Side-chain substitutions in a nanobody against a PemK/MazF family toxin

The target was a type II toxin-antitoxin system PemK/MazF family toxin from the Terrabacteria group, possibly one domain of it: MSQLLRGRIYRALPAGFDVDHYFVVVSNNARNRALPSVLAVRLTTRPKPVLSSIVEIPPDEVLSGRAVCDDVYELWDDEVRQDVGALSPATIRAIGEGLQAALGL

The starting binder was a 118-residue nanobody: QVQLVESGGGLVQPGGSLRLSCVDSRSISSSNIKNWYRQAPGKERELVAALYNNGSTFYADSVKGRFTISRDNAKNTVYLQMRDLKPEDTAVYYCNLDGVSDPGETPWGQGTQVTVSS

Backbone model:
């Protein structure tokens, strides 16, 4: 499978998008290595409502803005254009909490 | 709406240089990614260069080593310095200062034409 890794941001152009967008991989790496695709959450700089499922990304990260945990995407290696870098462990944990909120877990 | 003004294009011989400029009159844009795209006739728009919030950059393989993206924060301006231009670089060049938007929301300006011919 996939060479994409949890906690990393990728610039990609999946089906349904008109320009490259940025995604953080949230699926675990054992699953990522066993399957041809990963699950990712889209990043945005657009203002969003204050919800526990919409996680603020601090300005000291490689990208700042919001991870919209309500929008989970399947991402394929051939849709990826660049490995942008990793989010900090604290931000990855916050995104995990946002996913729990979005999914009612 | 974002008001983007691209400039600096023109006709140049192969091997020549141009510097493109992009000014965004809306300084409140949450712009932590600065992008230059290009579109040749009959082709899809492609990302040429990006400048990220932390200062790191991306360049398409076709322009790597020849193009340099930069910004002047005081002037709210993004530049694309193009060197060693080739006929394959002929395109309309567009800047985009908010490439981390929602799907389908990317505004495009008029662009600036770059023509490289012998």
């Amino acid at each position: 499978m996939s060479q994409l890794l949890r906690g990393r941001i990728y610039r990609a152009l999946p089906a349904g998008f008109d320009v490259d967008h940025y995604f953080v991989v949230v699926s675990n790496n054992a699953r990522n290595r066993a399957l041809p695709s990963v699950l990712a959450v889209r990043l945005t700089t657009r203002p969003k409502p204050v919800l526990s499922s919409i996680v603020e990304i601090p300005p000291d990260e490689v990208l700042s803005g919001r991870a919209v945990c309500d929008d989970v995407y399947e991402l394929w290696d051939d849709e990826v254009r660049q490995d942008v870098g990793a989010l900090s462990p604290a931000t990855i944990r916050a995104i995990g909490e946002g996913l729990q909120a979005a999914l009612g877990l | 709406q974002v008001q983007l003004v691209e400039s600096g294009g023109g006709l140049v011989q192969p091997g020549g240089s141009l510097r493109l400029s992009c000014v965004d009159s809306r300084s409140i844009s949450s712009s932590n990614i600065k992008n230059w795209y290009r579109q040749a006739p009959g082709k899809e728009r492609e990302l040429v260069a990006a400048l990220y919030n932390n200062g790191s950059t991306f360049y398409a393989d076709s322009v790597k080593g020849r193009f340099t993206i930069s910004r002047d924060n005081a002037k709210n301006t993004v530049y694309l310095q193009m060197r060693d231009l080739k006929p394959e670089d002929t395109a309309v060049y567009y800047c985009n200062l908010d490439g981390v938007s929602d799907p389908g929301e990317t505004p495009w300006g008029q662009g600036t034409q770059v023509t490289v011919s012998s």

The site combined target strands, bearing Arg11, Tyr22, Leu43, Thr44, Gln82 and Val84, with loops around Val19, Thr45 and Leu63. All three of the nanobody's CDR loops touched the target, as did its framework. Numbering runs sequentially along each chain and follows no antibody scheme.

Every structure and binding outcome here was computed, not measured. Each round substituted binder residues in the best design so far, called the reference.

Round 1. Thr57 to His with Glu105 to Asp left predicted binding essentially unchanged, and the starting design remained the reference. In CDR3, the shorter Asp105 preserved the salt bridge to target Arg46. In CDR2, Thr57 had only grazed target Gln82, so little was lost when histidine made no steady contact.

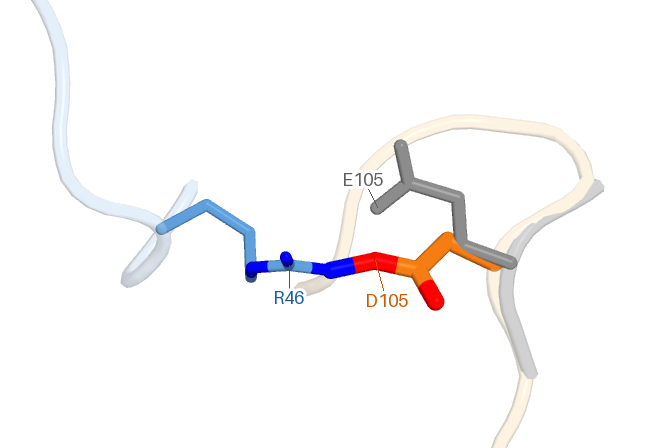
Glu105 to Asp beside target Arg46, with the old side chain gray, the new one orange and target residues blue. Here and below, any dashes link polar atoms that lie close in one sampled model; the discussion ignores those that don't recur across predictions.

Round 2. Gly99 to Thr was predicted to bind worse and was dropped. This CDR3 glycine had lightly touched target Asp20 and Tyr22, whereas the variant could not be placed reliably on the toxin. A branched side chain may have been hard to accommodate in the loop as it then lay.

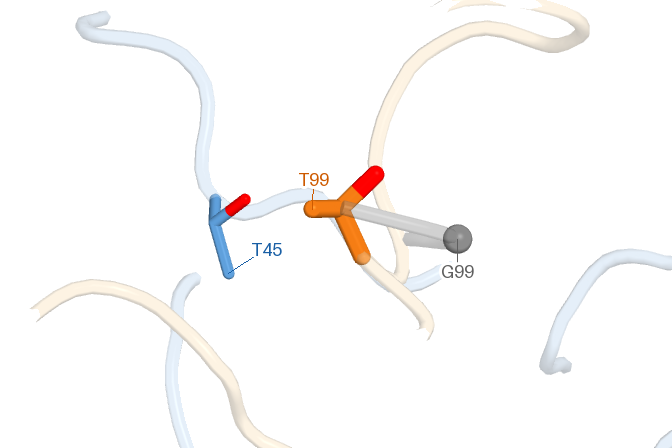
Gly99 to Thr, shown with target Thr45.

Round 3. Asn32 to Ser and Thr106 to Leu together scored about level with the reference, which stood. Asn32 in CDR1 had hydrogen-bonded to target Ser64, while serine only brushed Ser64 and Thr45. Leu106 lost the threonine's packing on target Val19, and binder Tyr52 left target Gln82. A new hydrogen bond from binder Asn53 to target Ser64 may have compensated.

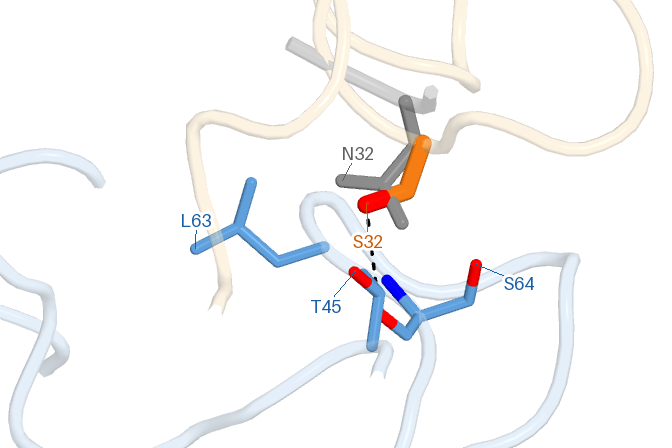
Asn32 to Ser near target Thr45, Leu63 and Ser64.

Round 4. Phe58 to Ser with Pro103 to Val was predicted to bind better and became the reference. Phe58 in CDR2 had packed on target Arg11 and Gln82; the small, polar serine stayed against Gln82 and hydrogen-bonded to it. Pro103 in CDR3 had rested on target Phe17 and Arg42, whereas valine lay on Asp20.

The whole binder shifted. Its Tyr37 gained a hydrogen bond to target Arg11 and its Leu47 packed on Gln82, while its Tyr52 left target Tyr22 and gained Val62. Removing the ring at 58 may have let the framework settle closer, but neither substitution was tested alone.

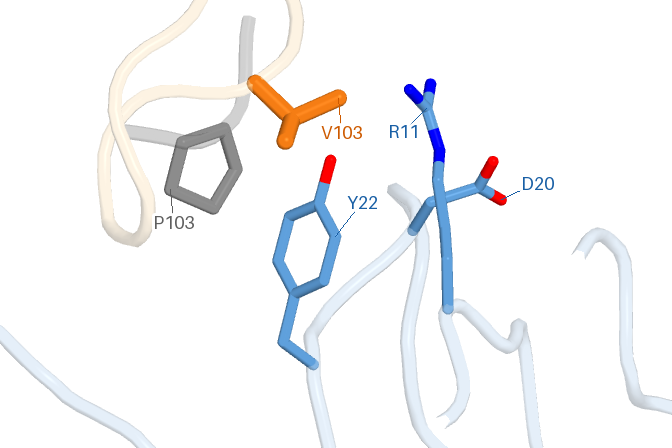
Pro103 to Val near target Arg11, Asp20 and Tyr22, with the old binder laid onto the new pose.

Round 5. Ile33 to Val and Val100 to Lys were predicted to destabilize the complex and were not kept. The shorter Val33 held target Tyr22 but no longer reached Leu63. Val100 had nestled among target Tyr22, Leu43, Thr45 and Leu63, whereas lysine merely grazed Thr45, and neighboring binder Ser101 lost hydrogen bonds to target Thr44 and Thr45. A charged side chain probably suited this largely nonpolar patch poorly, though either substitution could have contributed.

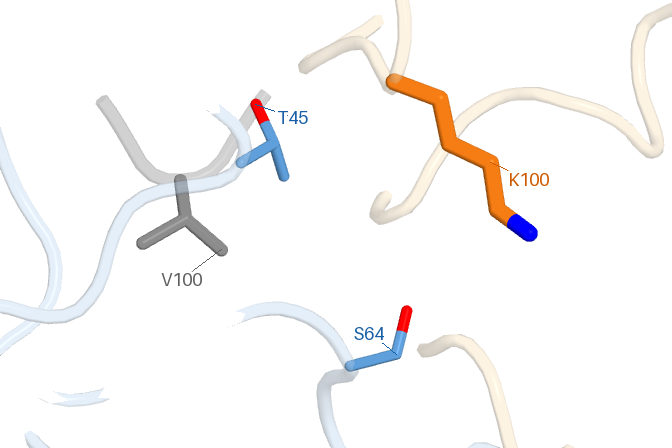
Val100 to Lys near target Thr45 and Ser64, with the old binder superimposed on the new pose.

Round 6. Asn53 to Val with Val100 to Met was far inferior by the score and was discarded. Both original residues had packed on target Leu63, and the variant had no dependable pose. Methionine is nonpolar but longer than valine and may have fitted badly, although its effect could not be separated from that of Val53.

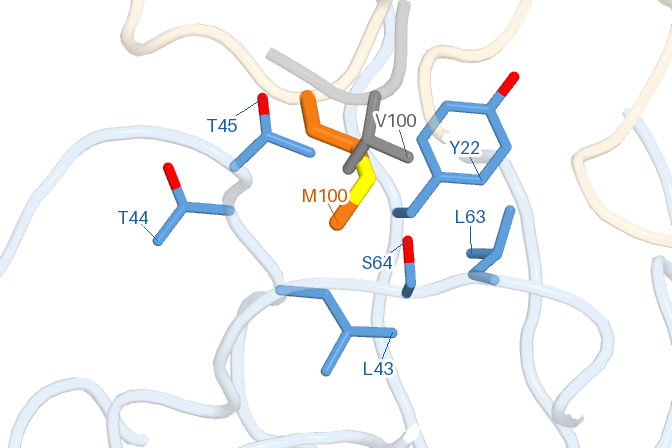
Val100 to Met among target Tyr22, Leu43, Thr44, Thr45 and Leu63.

Round 7. Tyr52 to Phe, Asn53 to Ser, Ser58 to Tyr and Val100 to Ile gave a design predicted to bind far worse, so the reference held. The original residues had covered target Val62, Leu63, Gln82 and Val84 and the patch around Tyr22. With no trustworthy pose, the loss could not be traced to any one substitution.

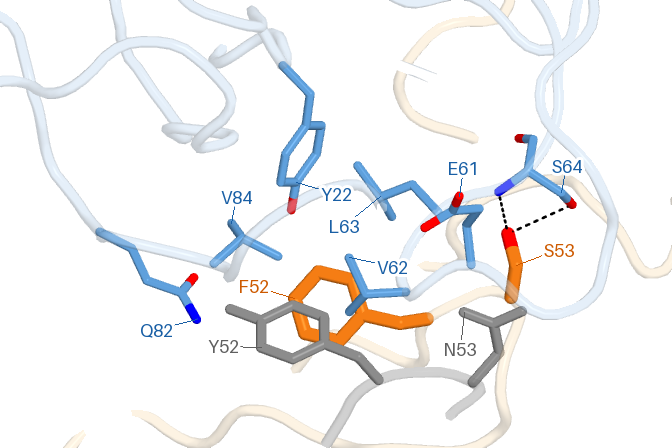
Tyr52 to Phe and Asn53 to Ser near target Val62, Leu63, Ser64, Gln82 and Val84.

Round 8. Tyr52 to Phe alone was predicted to destabilize the complex greatly and was rejected. Tyrosine had packed on target Val62, Leu63 and Val84, and removing just its hydroxyl left the binder's placement uncertain. That group had no steady hydrogen bond to the target in the reference, so the contacts did not explain the loss.

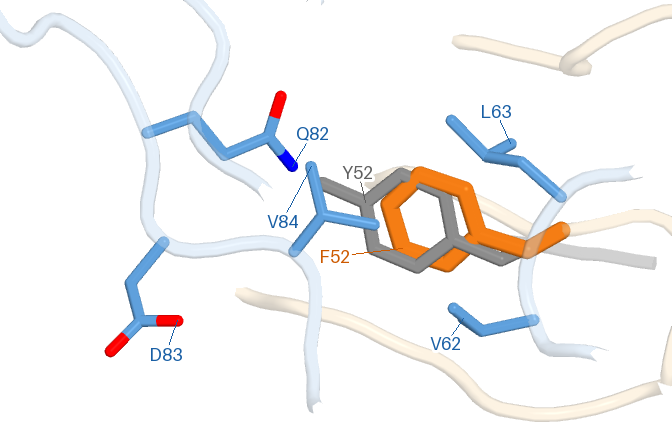
Tyr52 to Phe beside target Val62, Leu63, Gln82 and Val84.

Round 9. Asn35 to Leu, Tyr52 to Phe, Asn53 to Ile and Asp102 to Glu scored far below the reference and were set aside. No reliable pose emerged. Asn35 and Asp102 had made only glancing contact with target Arg11 and Arg46, respectively, and Asn53 had packed on Leu63. Since Phe52 alone had caused a large drop, little could be learned about the other three.

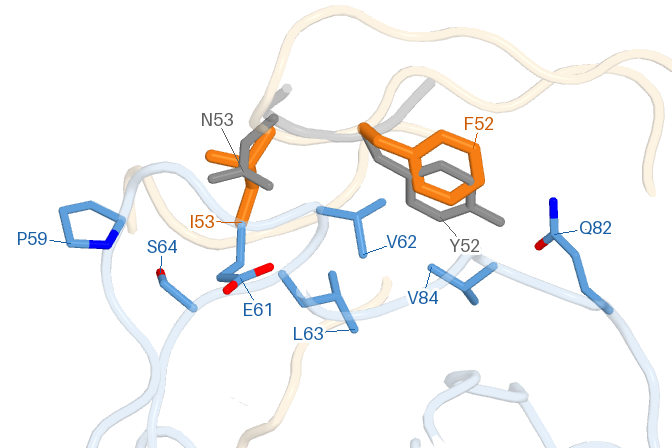
Tyr52 to Phe and Asn53 to Ile near target Pro59, Val62, Leu63 and Val84.

Round 10. Asp98 to Glu was predicted to stabilize the complex and was carried forward. Aspartate had made no steady target contact, but glutamate formed a salt bridge with target Arg11, against which binder Val103 now also packed. The charge was unchanged, so the extra methylene group probably supplied the necessary reach.

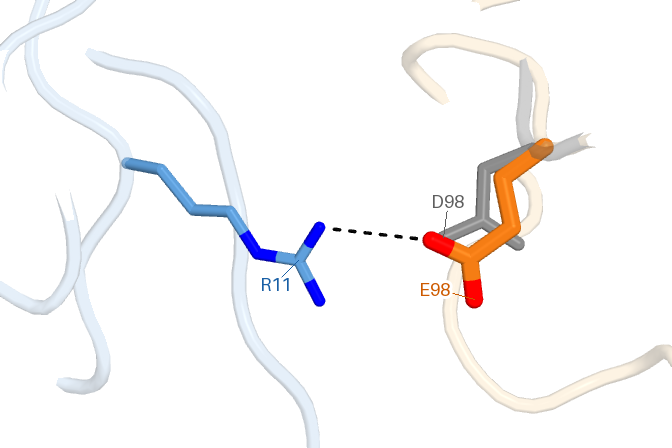
Asp98 to Glu beside target Arg11.

Round 11. Asn53 to Lys, Tyr59 to Arg, Gly99 to Thr and Glu105 to Asn were together superior by the score, giving a new reference. Lys53 kept the asparagine's hydrogen bonds to target Val62 and Ser64, and its longer chain packed on target Pro59 and hydrogen-bonded to that residue's backbone. Thr99 added packing and a hydrogen bond at target Thr45, and binder Val100 gained Thr44. Binder Arg59, like the tyrosine, scarcely met target Gln82, while Asn105 gave up the salt bridge to target Arg46.

No single substitution could be credited. Thr99 had been unfavorable in round 2, so its value may have depended on the shifted pose or the other changes.

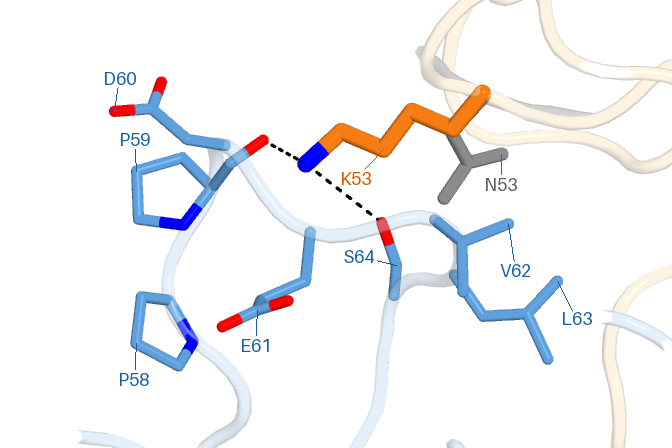
Asn53 to Lys along the target loop from Pro58 to Ser64.

Round 12. Val103 to Phe was predicted to bind far worse and was not retained. Valine had packed only on target Asp20, while the ring spread across Val19, Asp20, His21 and Tyr22. However, binder Lys53 lost its packing on target Pro59, and binder Thr99 its hydrogen bond to Thr45. The added bulk probably disturbed the fit elsewhere.

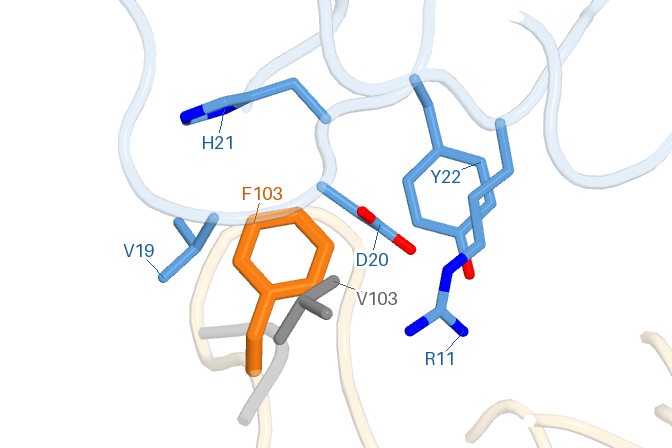
Val103 to Phe near target Arg11, Val19, Asp20, His21 and Tyr22.

Round 13. Ser58 to Tyr proved far inferior by the score, leaving the reference in place. Tyrosine still packed on target Gln82 but lacked the serine's hydrogen bond to the Asp83 backbone, and binder Leu47 lost contact with target Arg11. As in round 4, a small polar residue seemed to suit this strand better than a ring.

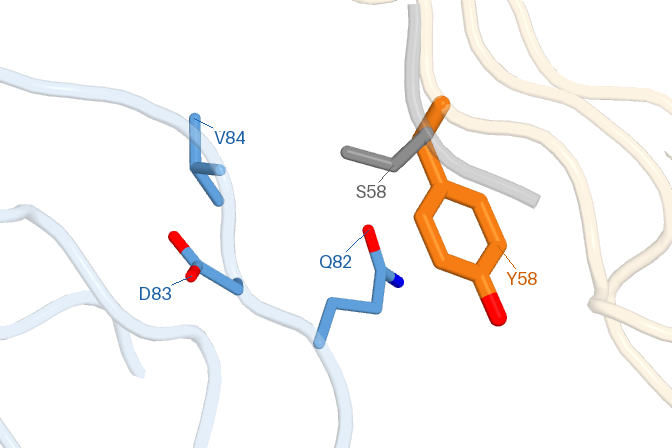
Ser58 to Tyr against target Gln82, Asp83 and Val84.

Round 14. Tyr52 to Leu with Thr99 to His was predicted to destabilize the complex severely and was abandoned. The pair removed the ring lying on target Val62, Leu63 and Val84 and the hydroxyl-bearing residue bonded to target Thr45. The resulting pose was uncertain, and either change could have been responsible.

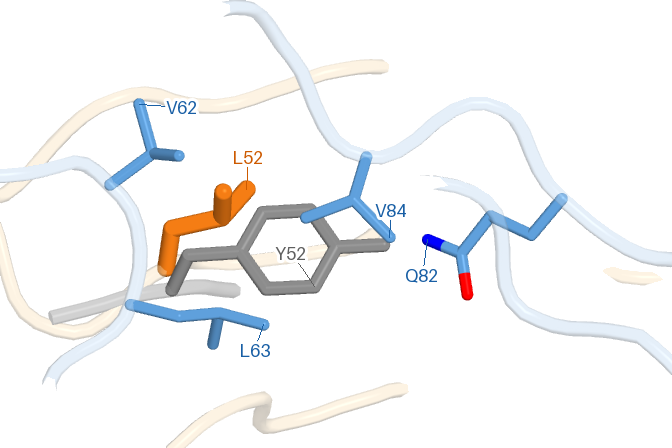
Tyr52 to Leu near target Val62, Leu63, Gln82 and Val84.

Round 15. Asn54 to Leu, Arg59 to His, Val100 to Ile and Ser101 to Asp were predicted to bind far worse, and none was kept. Leu54 packed on target Glu61 instead of Val62, and His59 stayed peripheral. Ile100 added contact with target Thr45, while Asp101 retained hydrogen bonds to Thr44 and Thr45. Elsewhere, binder Tyr52 lost target Leu63, Lys53 its packing on Pro59, and Thr99 its bond to Thr45. These losses may have outweighed the local gains.

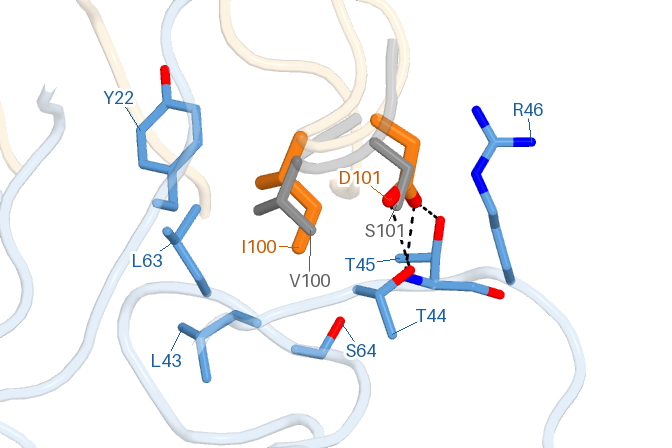
Val100 to Ile and Ser101 to Asp near target Tyr22, Leu43, Thr44, Thr45 and Arg46.

Round 16. Tyr52 to Ile scored far below the reference and was rejected. With the ring gone from target Val62, Leu63 and Val84, no convincing pose remained. Taken with the phenylalanine and leucine variants, this suggested that nonpolar character alone was insufficient here.

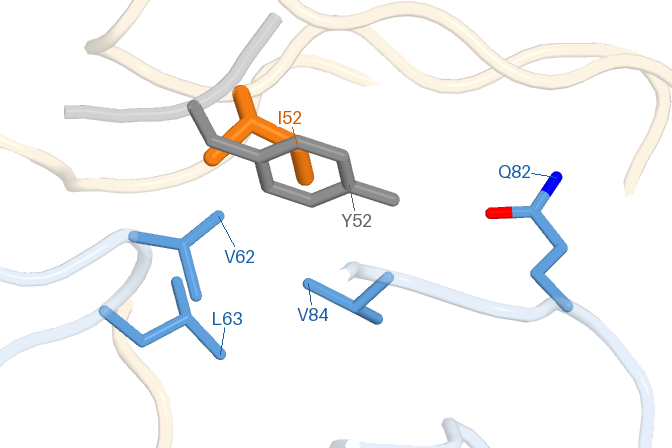
Tyr52 to Ile beside target Val62, Leu63, Gln82 and Val84.

Round 17. Arg59 to Leu, Thr99 to Ile, Ser101 to Glu and Val103 to Ile were predicted to destabilize the complex greatly and were dropped. Glu101 formed salt bridges with target Arg42 and Arg46, Ile103 spread onto Arg11 and Tyr22, and Leu59 remained marginal. But Ile99, lacking a hydroxyl, lost target Thr45, and binder Lys53 lost its packing on Pro59 and its backbone bond to Val62. The new salt bridges apparently did not compensate.

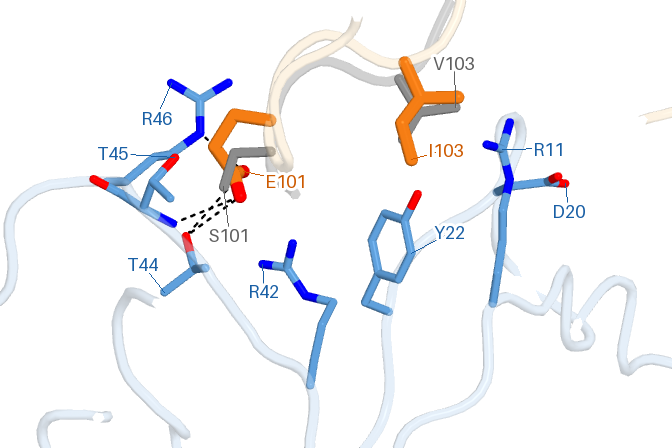
Ser101 to Glu and Val103 to Ile near target Arg11, Asp20, Tyr22, Arg42 and Arg46.

The best design came from round 11. It carried Lys53, Ser58, Arg59, Glu98, Thr99, Val103 and Asn105, had a confidently modelled interface, and was predicted to bind far better than the start: QVQLVESGGGLVQPGGSLRLSCVDSRSISSSNIKNWYRQAPGKERELVAALYKNGSTSRADSVKGRFTISRDNAKNTVYLQMRDLKPEDTAVYYCNLETVSDVGNTPWGQGTQVTVSS

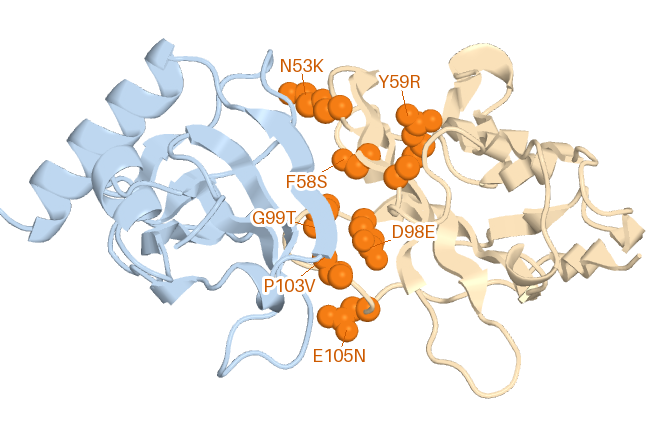
The final complex, with the target pale blue, the binder pale orange and side chains differing from the start as orange spheres.

For this target, the predictions favored a nonpolar center bordered by well-placed polar groups. The clearest preferences, each isolated by a single substitution, were binder Tyr52 on target Val62, Leu63 and Val84; a small, polar Ser58 against Gln82 and Asp83; an acid long enough to reach Arg11, Glu98; and a compact Val103 at Asp20.

Other preferences rested on combined substitutions. Binder Ile33 and Val100 covered target Tyr22 and Leu63, the hydroxyl-bearing Thr99 and Ser101 engaged the Thr44 to Arg46 stretch, and Lys53 reached along the Pro59 to Ser64 loop. Framework Tyr37 and Leu47, never varied, also met target Arg11.

The predictions argued against replacing Tyr52 and against aromatic rings at 58 or 103. More tentatively, they disfavored larger or charged residues at 100 and acids at 101. Extra local contacts were no sign of better predicted binding when they came with losses at target Pro59 and Thr45.